Scientist: The target is an ABM domain-containing protein from Alphaproteobacteria, possibly just one domain of it, and the binder is a 78-residue minibinder.

Target sequence: MKTESIFRVDKFAVPAQSRDAFMARLQVTHKTLGAADGCVQNLVLEQVSGAGEFNVVTIVEWRDTAAYENARQAAQQRQKENGFDPQSYFRELGIKADLGNYTPMSEGFSSAL

Starting binder: SPLEALRRYLERAKSQKVESFEEVVVIRATFLALFRRAADEAIENGDSEAFAETLRLLGEFLPVLAEKIREAEEAQRQ

Here is the predicted structure of the unmutated complex.
């Protein structure tokens, strides 16, 4: 296999007072991402227990690096057209964000639950 | 500051074209979140001038929101 999935994993600590605004934006964003070519999975997760600081996690699996890069460029263009700056948005609403891209390390790692 | 963030967001919302009612929901929810933060800070600090300005910005936002609703209606017809 010459290409591997890219998992974009975003973790957010969303204050209660910002939750409605953030979830409204996620609905729009993840509707667009889920319809994009090469989107394999599109998950929006809420923390239900545990001591971790992030109460919302989103996971988008892209078929390969090219699909991810195309989606990233399209999102960046939409942000520019709308005057949206994610870093200012997070700061102004008190949201802490941890953004990253991941690839599977080994096919055997996730077989046990 | 929360008040400055609220003021900046209002200006951005004025210039943002919307294509759906979902985007209007985002704009309204975001403004209200920033408004709440600015109002809470003004109250906590006992800053009556900041609180009055926060209320003025809410008054400015209402016609902006009405404009976004009209834009969304127009976009749906096309």
């Amino acid at each position: 296999m010459k290409t591997e999935s890219i998992f974009r994993v975003d973790k957010f600590a969303v204050p209660a007072q910002s939750r409605d605004a953030f979830m409204a934006r996620l609905q729009v964003t993840h509707k667009t991402l889920g319809a994009a070519d090469g989107c394999v999975q599109n998950l929006v997760l809420e923390q239900v227990s545990g001591a971790g600081e992030f109460n919302v996690v989103t996971i988008v699996e892209w078929r390969d690096t090219a699909a991810y890069e195309n989606a990233r460029q399209a999102a960046q263009q939409r942000q520019k057209e709308n005057g949206f700056d994610p870093q200012s948005y997070f700061r102004e609403l008190g949201i802490k964000a941890d953004l990253g891209n991941y690839t599977p390390m080994s096919e055997g790692f996730s077989s046990a639950l | 500051s929360p008040l400055e963030a609220l003021r900046r967001y209002l200006e951005r919302a004025k210039s943002q074209k919307v294509e759906s009612f979902e985007e209007v929901v985002v704009i309204r929810a975001t403004f209200l979140a920033l408004f709440r933060r600015a109002a809470d800070e003004a109250i906590e600090n006992g800053d009556s001038e900041a609180f009055a300005e926060t209320l003025r910005l809410l008054g400015e936002f209402l016609p902006v929101l009405a404009e976004k609703i009209r834009e969304a209606e127009e976009a749906q017809r096309q």

Where do they meet?

Colleague: On a mostly helical surface of the target, including a stretch from Gln17 to Lys31 and another around Glu92 and Leu93. The binder's second helix supplies most of the contacts, and its first helix reaches Glu92. All structures and binding effects here come from a computer model, not from measurement.

Scientist: Each step is compared with the parent, the best design so far. What is the verdict on R37I?

Colleague: Beneficial, by prediction. In the binder's second helix, Arg37 lies against target Gln17 and Leu93 and hydrogen-bonds to the backbone of Glu92. Isoleucine gives up that bond but keeps both packing partners, which suggests that a compact hydrophobic side chain suits the surface by Leu93. R37I is carried forward.

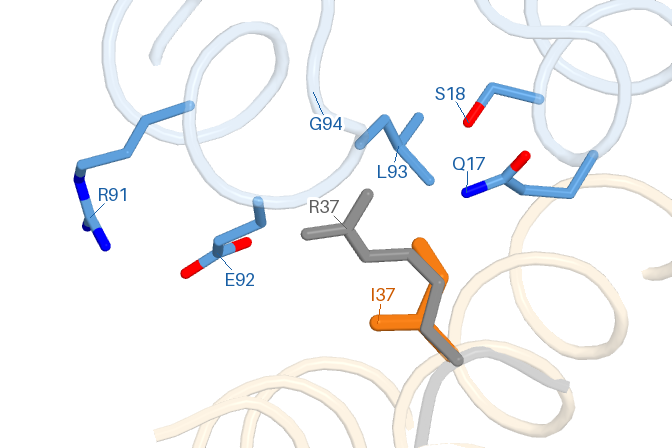
R37I, with the old side chain in gray, the new one in orange and target residues, including Gln17, Glu92 and Leu93, in blue. Only one of the repeated predictions is pictured each time, with dashes for its possible hydrogen bonds; only those that persist from model to model count as bonds in the text.

Scientist: Is T30L likely to be harmful to binding?

Colleague: Yes, it is predicted to be very harmful. Binder Thr30, also in the second helix, only grazes target Ala21 and Tyr89, and with leucine the binder cannot be placed reliably. The space may be too tight for a larger residue.

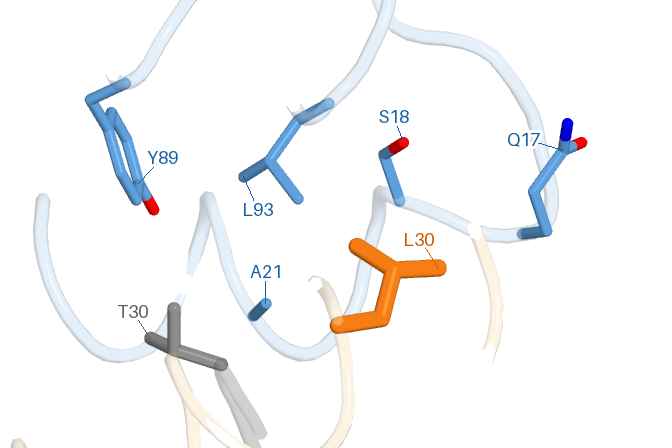
T30L beside target Ala21, Tyr89 and Leu93.

Scientist: Is the V26D+I37S variant worse at binding the target than the parent?

Colleague: Yes, far worse in the model. In the parent's second helix, Val26 rests on target Ala24 and Arg25, and Ile37 on Gln17 and Leu93. The variant has no dependable bound arrangement. Making both hydrophobic contacts polar probably costs packing, though I can't divide the blame.

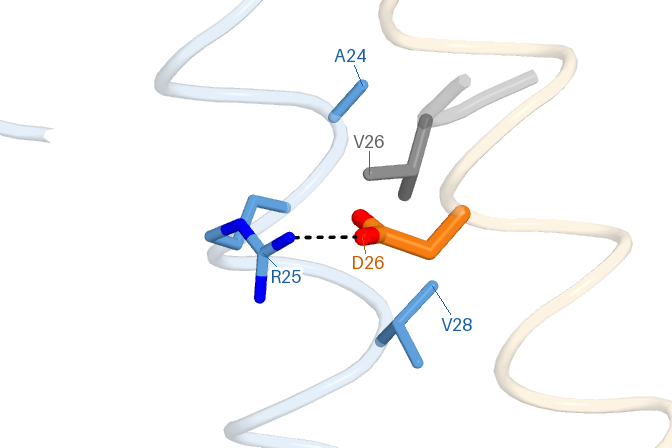
V26D with target Ala24, Arg25 and Val28.

Scientist: How would L34W change the binder's engagement with the target?

Colleague: It is expected to weaken engagement greatly. Leu34, on the binder's second helix, sits against target Glu92 and Leu93, whereas tryptophan leaves the docking uncertain. Both are hydrophobic, so the likely trouble is the size and shape of the indole ring.

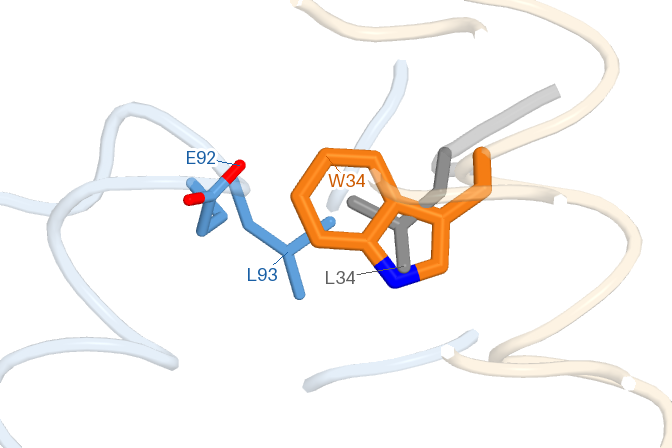
L34W next to target Glu92 and Leu93.

Scientist: What is the verdict on V26Y+R36L?

Colleague: Strongly detrimental, as computed. The parent's Val26 fits against target Ala24 and Arg25, while its Arg36, further along the helix, just brushes Gln17. No convincing complex emerges for the variant. Crowding by tyrosine is plausible, but the two changes aren't separated.

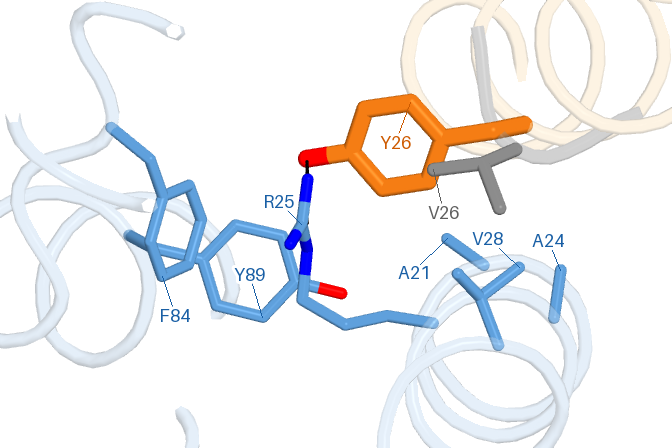
V26Y among target Ala24, Arg25, Val28 and Phe84.

Scientist: Is T30M+R36F likely to harm binding?

Colleague: Yes, the prediction is worse. Binder Met30 packs against target Tyr89 and Leu93, where threonine made only light contact with Ala21 and Tyr89. Phe36 loses arginine's faint touch on Gln17 and finds no lasting partner. Either change could be responsible, and added contact evidently doesn't guarantee a better design.

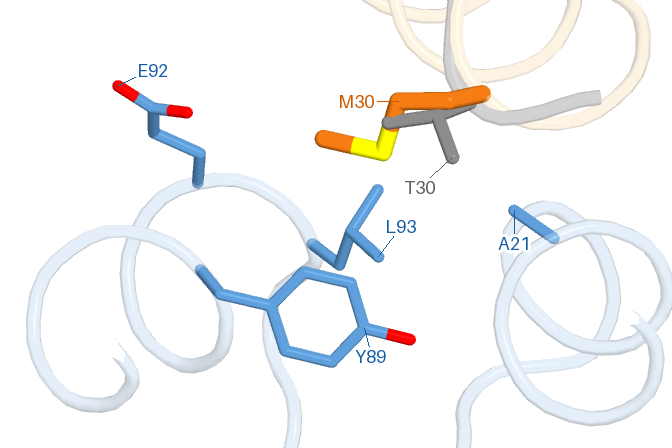
T30M with target Ala21, Tyr89 and Leu93.

Scientist: Does R8H+T30L bind worse than the parent?

Colleague: Yes, it is predicted to bind far worse, with no trustworthy placement. Histidine replaces the first helix's Arg8, which forms a salt bridge with target Glu92, and leucine again replaces Thr30 near target Ala21 and Tyr89. T30L alone already causes a large drop, so this says little about histidine.

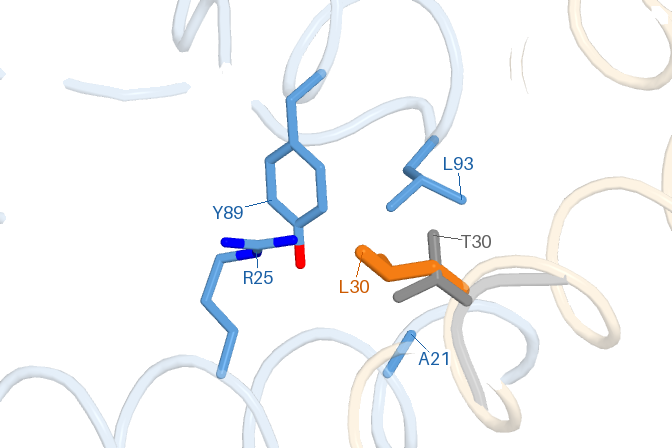
T30L, with the variant laid onto the parent's pose, near target Ala21, Tyr89 and Leu93.

Scientist: How would R12P alter engagement?

Colleague: It weakens the modelled engagement. Arg12, in the binder's first helix, hydrogen-bonds to the backbone of Gly83 in a target loop, while proline holds no consistent contact. Proline cannot donate that bond and tends to disrupt helices, and either could matter.

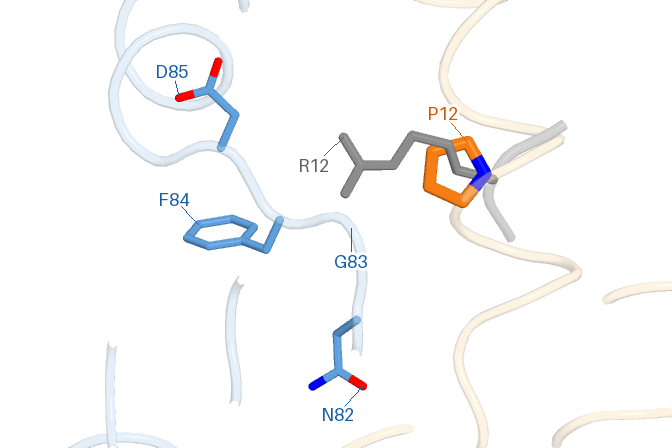
R12P by target Asn82, Gly83 and Phe84.

Scientist: And the verdict on V26M+A33Q?

Colleague: Highly detrimental, by prediction. Binder Val26 lies on target Ala24 and Arg25, and Ala33, two turns along, lightly meets Gln17, Ser18, Ala21 and Leu93. With both enlarged, the binder's position becomes unclear. Either longer side chain might hold the helix away from the target.

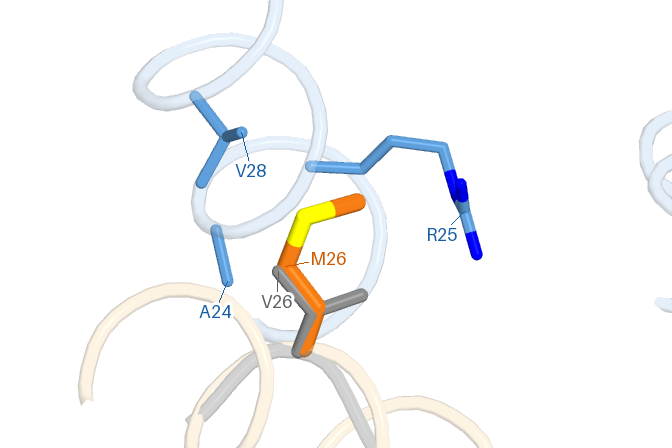
V26M, with the variant laid onto the parent's pose, beside target Ala24, Arg25 and Val28.

Scientist: Is R12Q+A29L likely to be harmful?

Colleague: No, it is predicted to help. On the binder's second helix, Ala29 packs against target Ala21, and leucine extends that contact to Asp20. Gln12 skims target Asn82, Gly83 and Phe84 in place of arginine's hydrogen bond, and elsewhere binder Glu22 loses its salt bridge with target Lys31. Leucine's broader packing may outweigh those losses, but neither change is tested alone. Both join R37I in the parent.

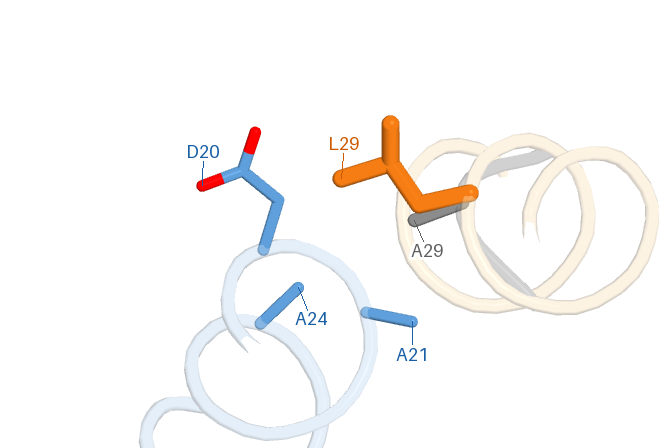
A29L with target Asp20, Ala21 and Ala24.

Scientist: Is L34D worse at binding than this new parent?

Colleague: Yes, the computed binding is far worse. Binder Leu34 nestles against target Glu92 and Leu93, and aspartate yields no reliable complex. It presumably removes hydrophobic packing while putting a negative charge near Glu92. Together with tryptophan, this points to a need for a medium-sized nonpolar residue.

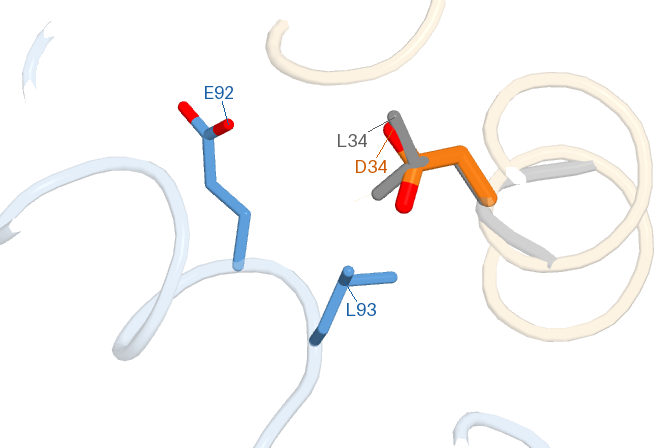
L34D, with the variant laid onto the parent's pose, next to target Glu92 and Leu93.

Scientist: What would E22M do to engagement?

Colleague: It weakens it sharply in the model. Glu22, in the binder's second helix, has only glancing contact with target Val28 and Lys31. Methionine packs against Ala24, Gln27 and Val28, but the binder shifts on the target. The new patch may come at the expense of the fit elsewhere.

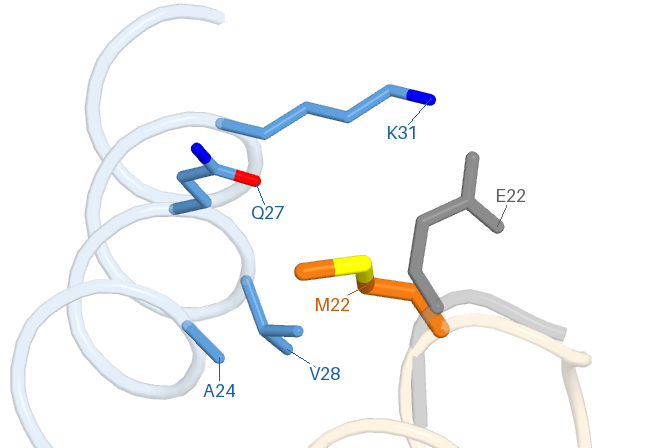
E22M among target Ala24, Gln27, Val28 and Lys31.

Scientist: Your verdict on A33S?

Colleague: Detrimental, as predicted by the model. Binder Ala33 sits lightly against target Gln17, Ala21 and Leu93, and serine forms a hydrogen bond to the backbone of Gln17. That bond may not repay the cost of taking a hydroxyl out of water and fitting it into a close space.

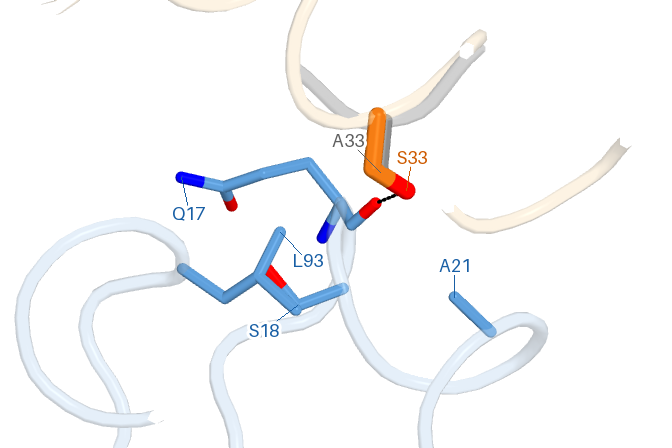
A33S with target Gln17, Ser18, Ala21 and Leu93.

Scientist: Is V26F likely to hurt binding?

Colleague: Yes, it is expected to hurt badly. Binder Val26 fits against target Ala24 and Arg25, but phenylalanine leaves no well-defined docking. This time position 26 changes alone, and the residue stays hydrophobic, so I infer that an aromatic ring is too bulky there.

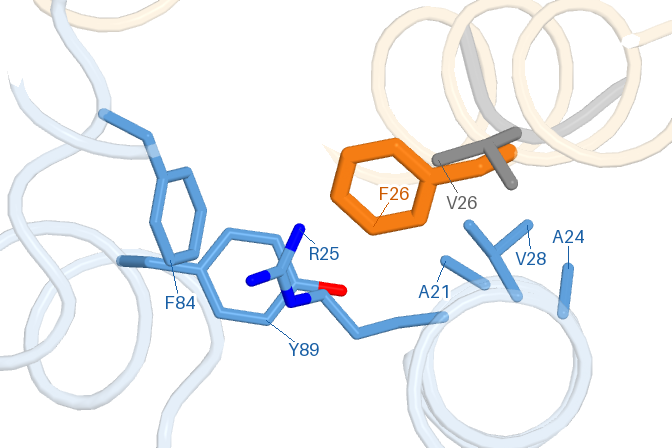
V26F among target Ala24, Arg25, Val28 and Tyr89.

Scientist: Is the R8Y variant a poorer binder than the parent?

Colleague: Yes, it is predicted to be poorer. The salt bridge from binder Arg8 to target Glu92 gives way to a faint contact between tyrosine and target Gly83. That suggests the positive charge is useful opposite Glu92.

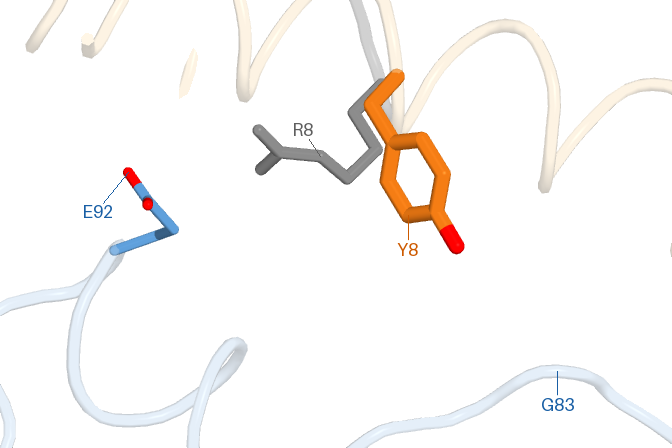
R8Y with target Gly83 and Glu92.

Scientist: How would Y9E affect engagement?

Colleague: It leaves predicted engagement about the same. Tyr9, in the binder's first helix, scarcely reaches target Arg25, and glutamate makes no persistent contact despite its complementary charge. The position seems peripheral, and the parent keeps tyrosine.

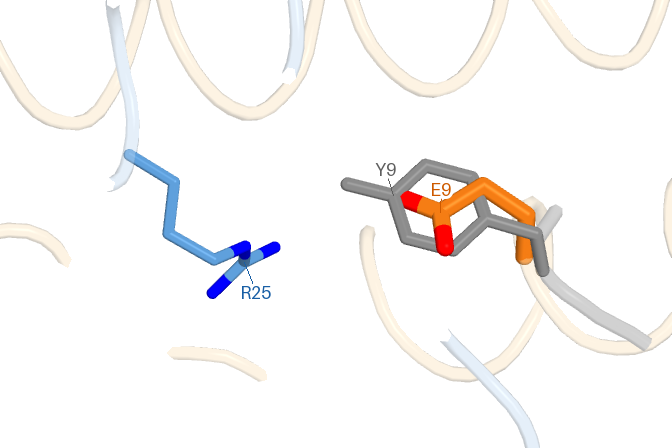
Y9E and target Arg25.

Scientist: What is the verdict on I37Q?

Colleague: Detrimental in the model. Binder Ile37 leans on target Leu93, and glutamine trades that for a hydrogen bond to the backbone of Glu92. Arginine makes such a bond too, and both rank below isoleucine, so hydrophobic packing appears to be worth more here.

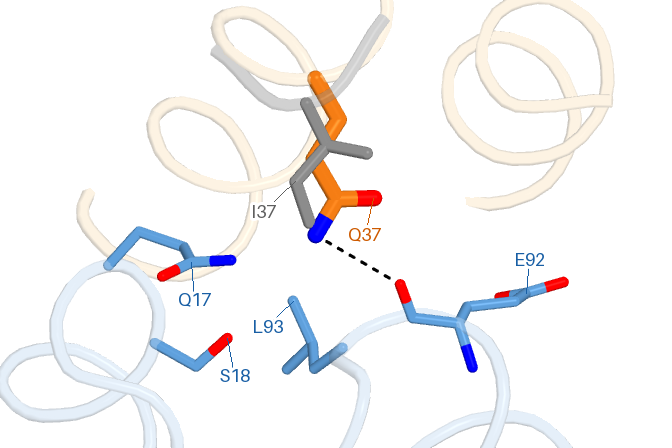
I37Q near target Gln17, Glu92 and Leu93.

Scientist: Is V25E likely to be harmful to binding?

Colleague: No, it is predicted to be beneficial. Val25, in the binder's second helix, only grazes target Ala24, and glutamate has no stable target partner, so the contacts don't explain the gain. Glutamate may simply suit an exposed helical position better than valine does. V25E is carried forward.

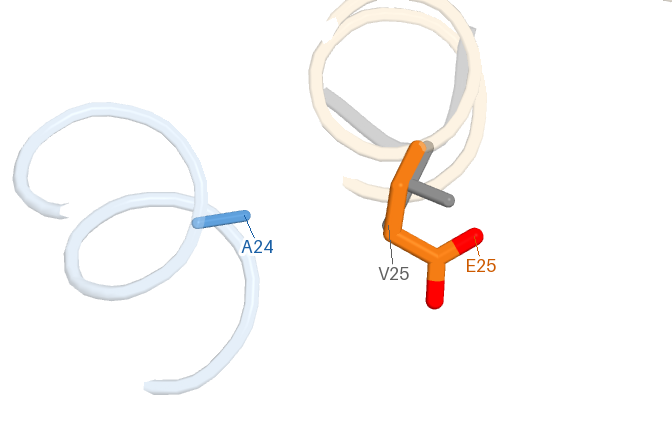
V25E and target Ala24.

Scientist: Is E23R worse at binding than that parent?

Colleague: Yes, far worse by prediction. Glu23, on the same binder helix, just reaches target Val28. Arginine packs against Val28 but brings its positive charge close to target Arg25. Repulsion is a plausible cause, and the return of the salt bridge between binder Glu22 and target Lys31 doesn't rescue the variant.

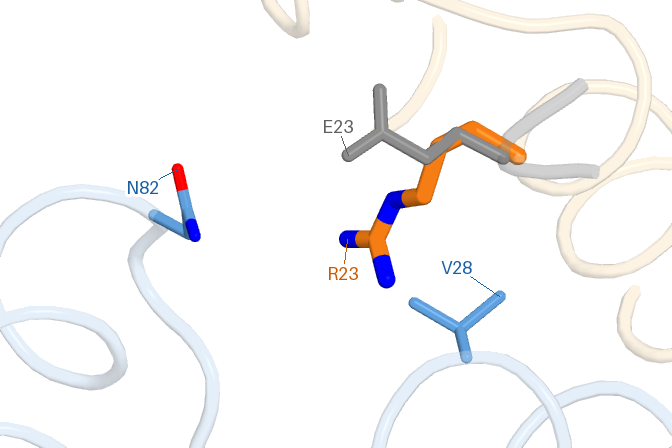
E23R with target Val28 and Asn82.

Scientist: Which design is best overall?

Colleague: The one carrying R12Q+V25E+A29L+R37I. It is predicted to bind far better than the start, and its interface is modelled with confidence.

Its sequence: SPLEALRRYLEQAKSQKVESFEEVEVIRLTFLALFRIAADEAIENGDSEAFAETLRLLGEFLPVLAEKIREAEEAQRQ

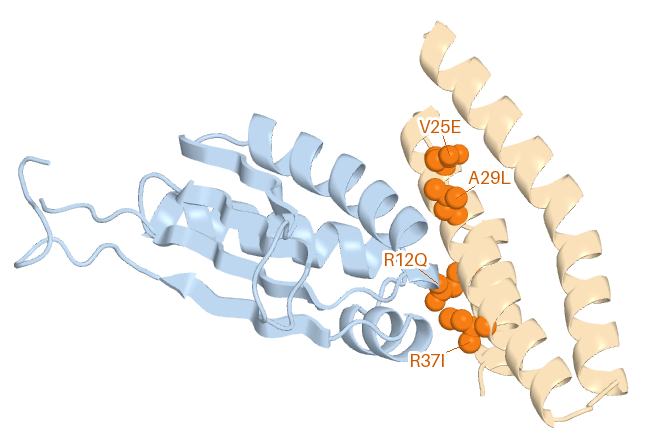
The whole final complex, with the target in pale blue, the binder in pale orange and the side chains that differ from the start as orange spheres.

Scientist: So what does this target want from a binder?

Colleague: The predictions favor a helix with an aliphatic face: Val26 against target Ala24, Arg25 and Val28, Leu29 against Asp20 and Ala21, Leu34 against Glu92 and Leu93, and Ile37 against Leu93. Between these they favor the small Thr30 and Ala33, and at the edge, glutamate at binder position 25. From the binder's first helix, Ala5 packs against target Glu92, Arg8 forms a salt bridge with it, and Gln12 hydrogen-bonds to the backbone of Gly83 in the final complex.

They disfavor aromatic bulk at binder positions 26 and 34, leucine at 30, and polar replacements at 33, 34 and 37, even where a hydrogen bond appears. They also count against losing the charge at 8, proline at 12, methionine at 22, and arginine at 23, close to the target's Arg25.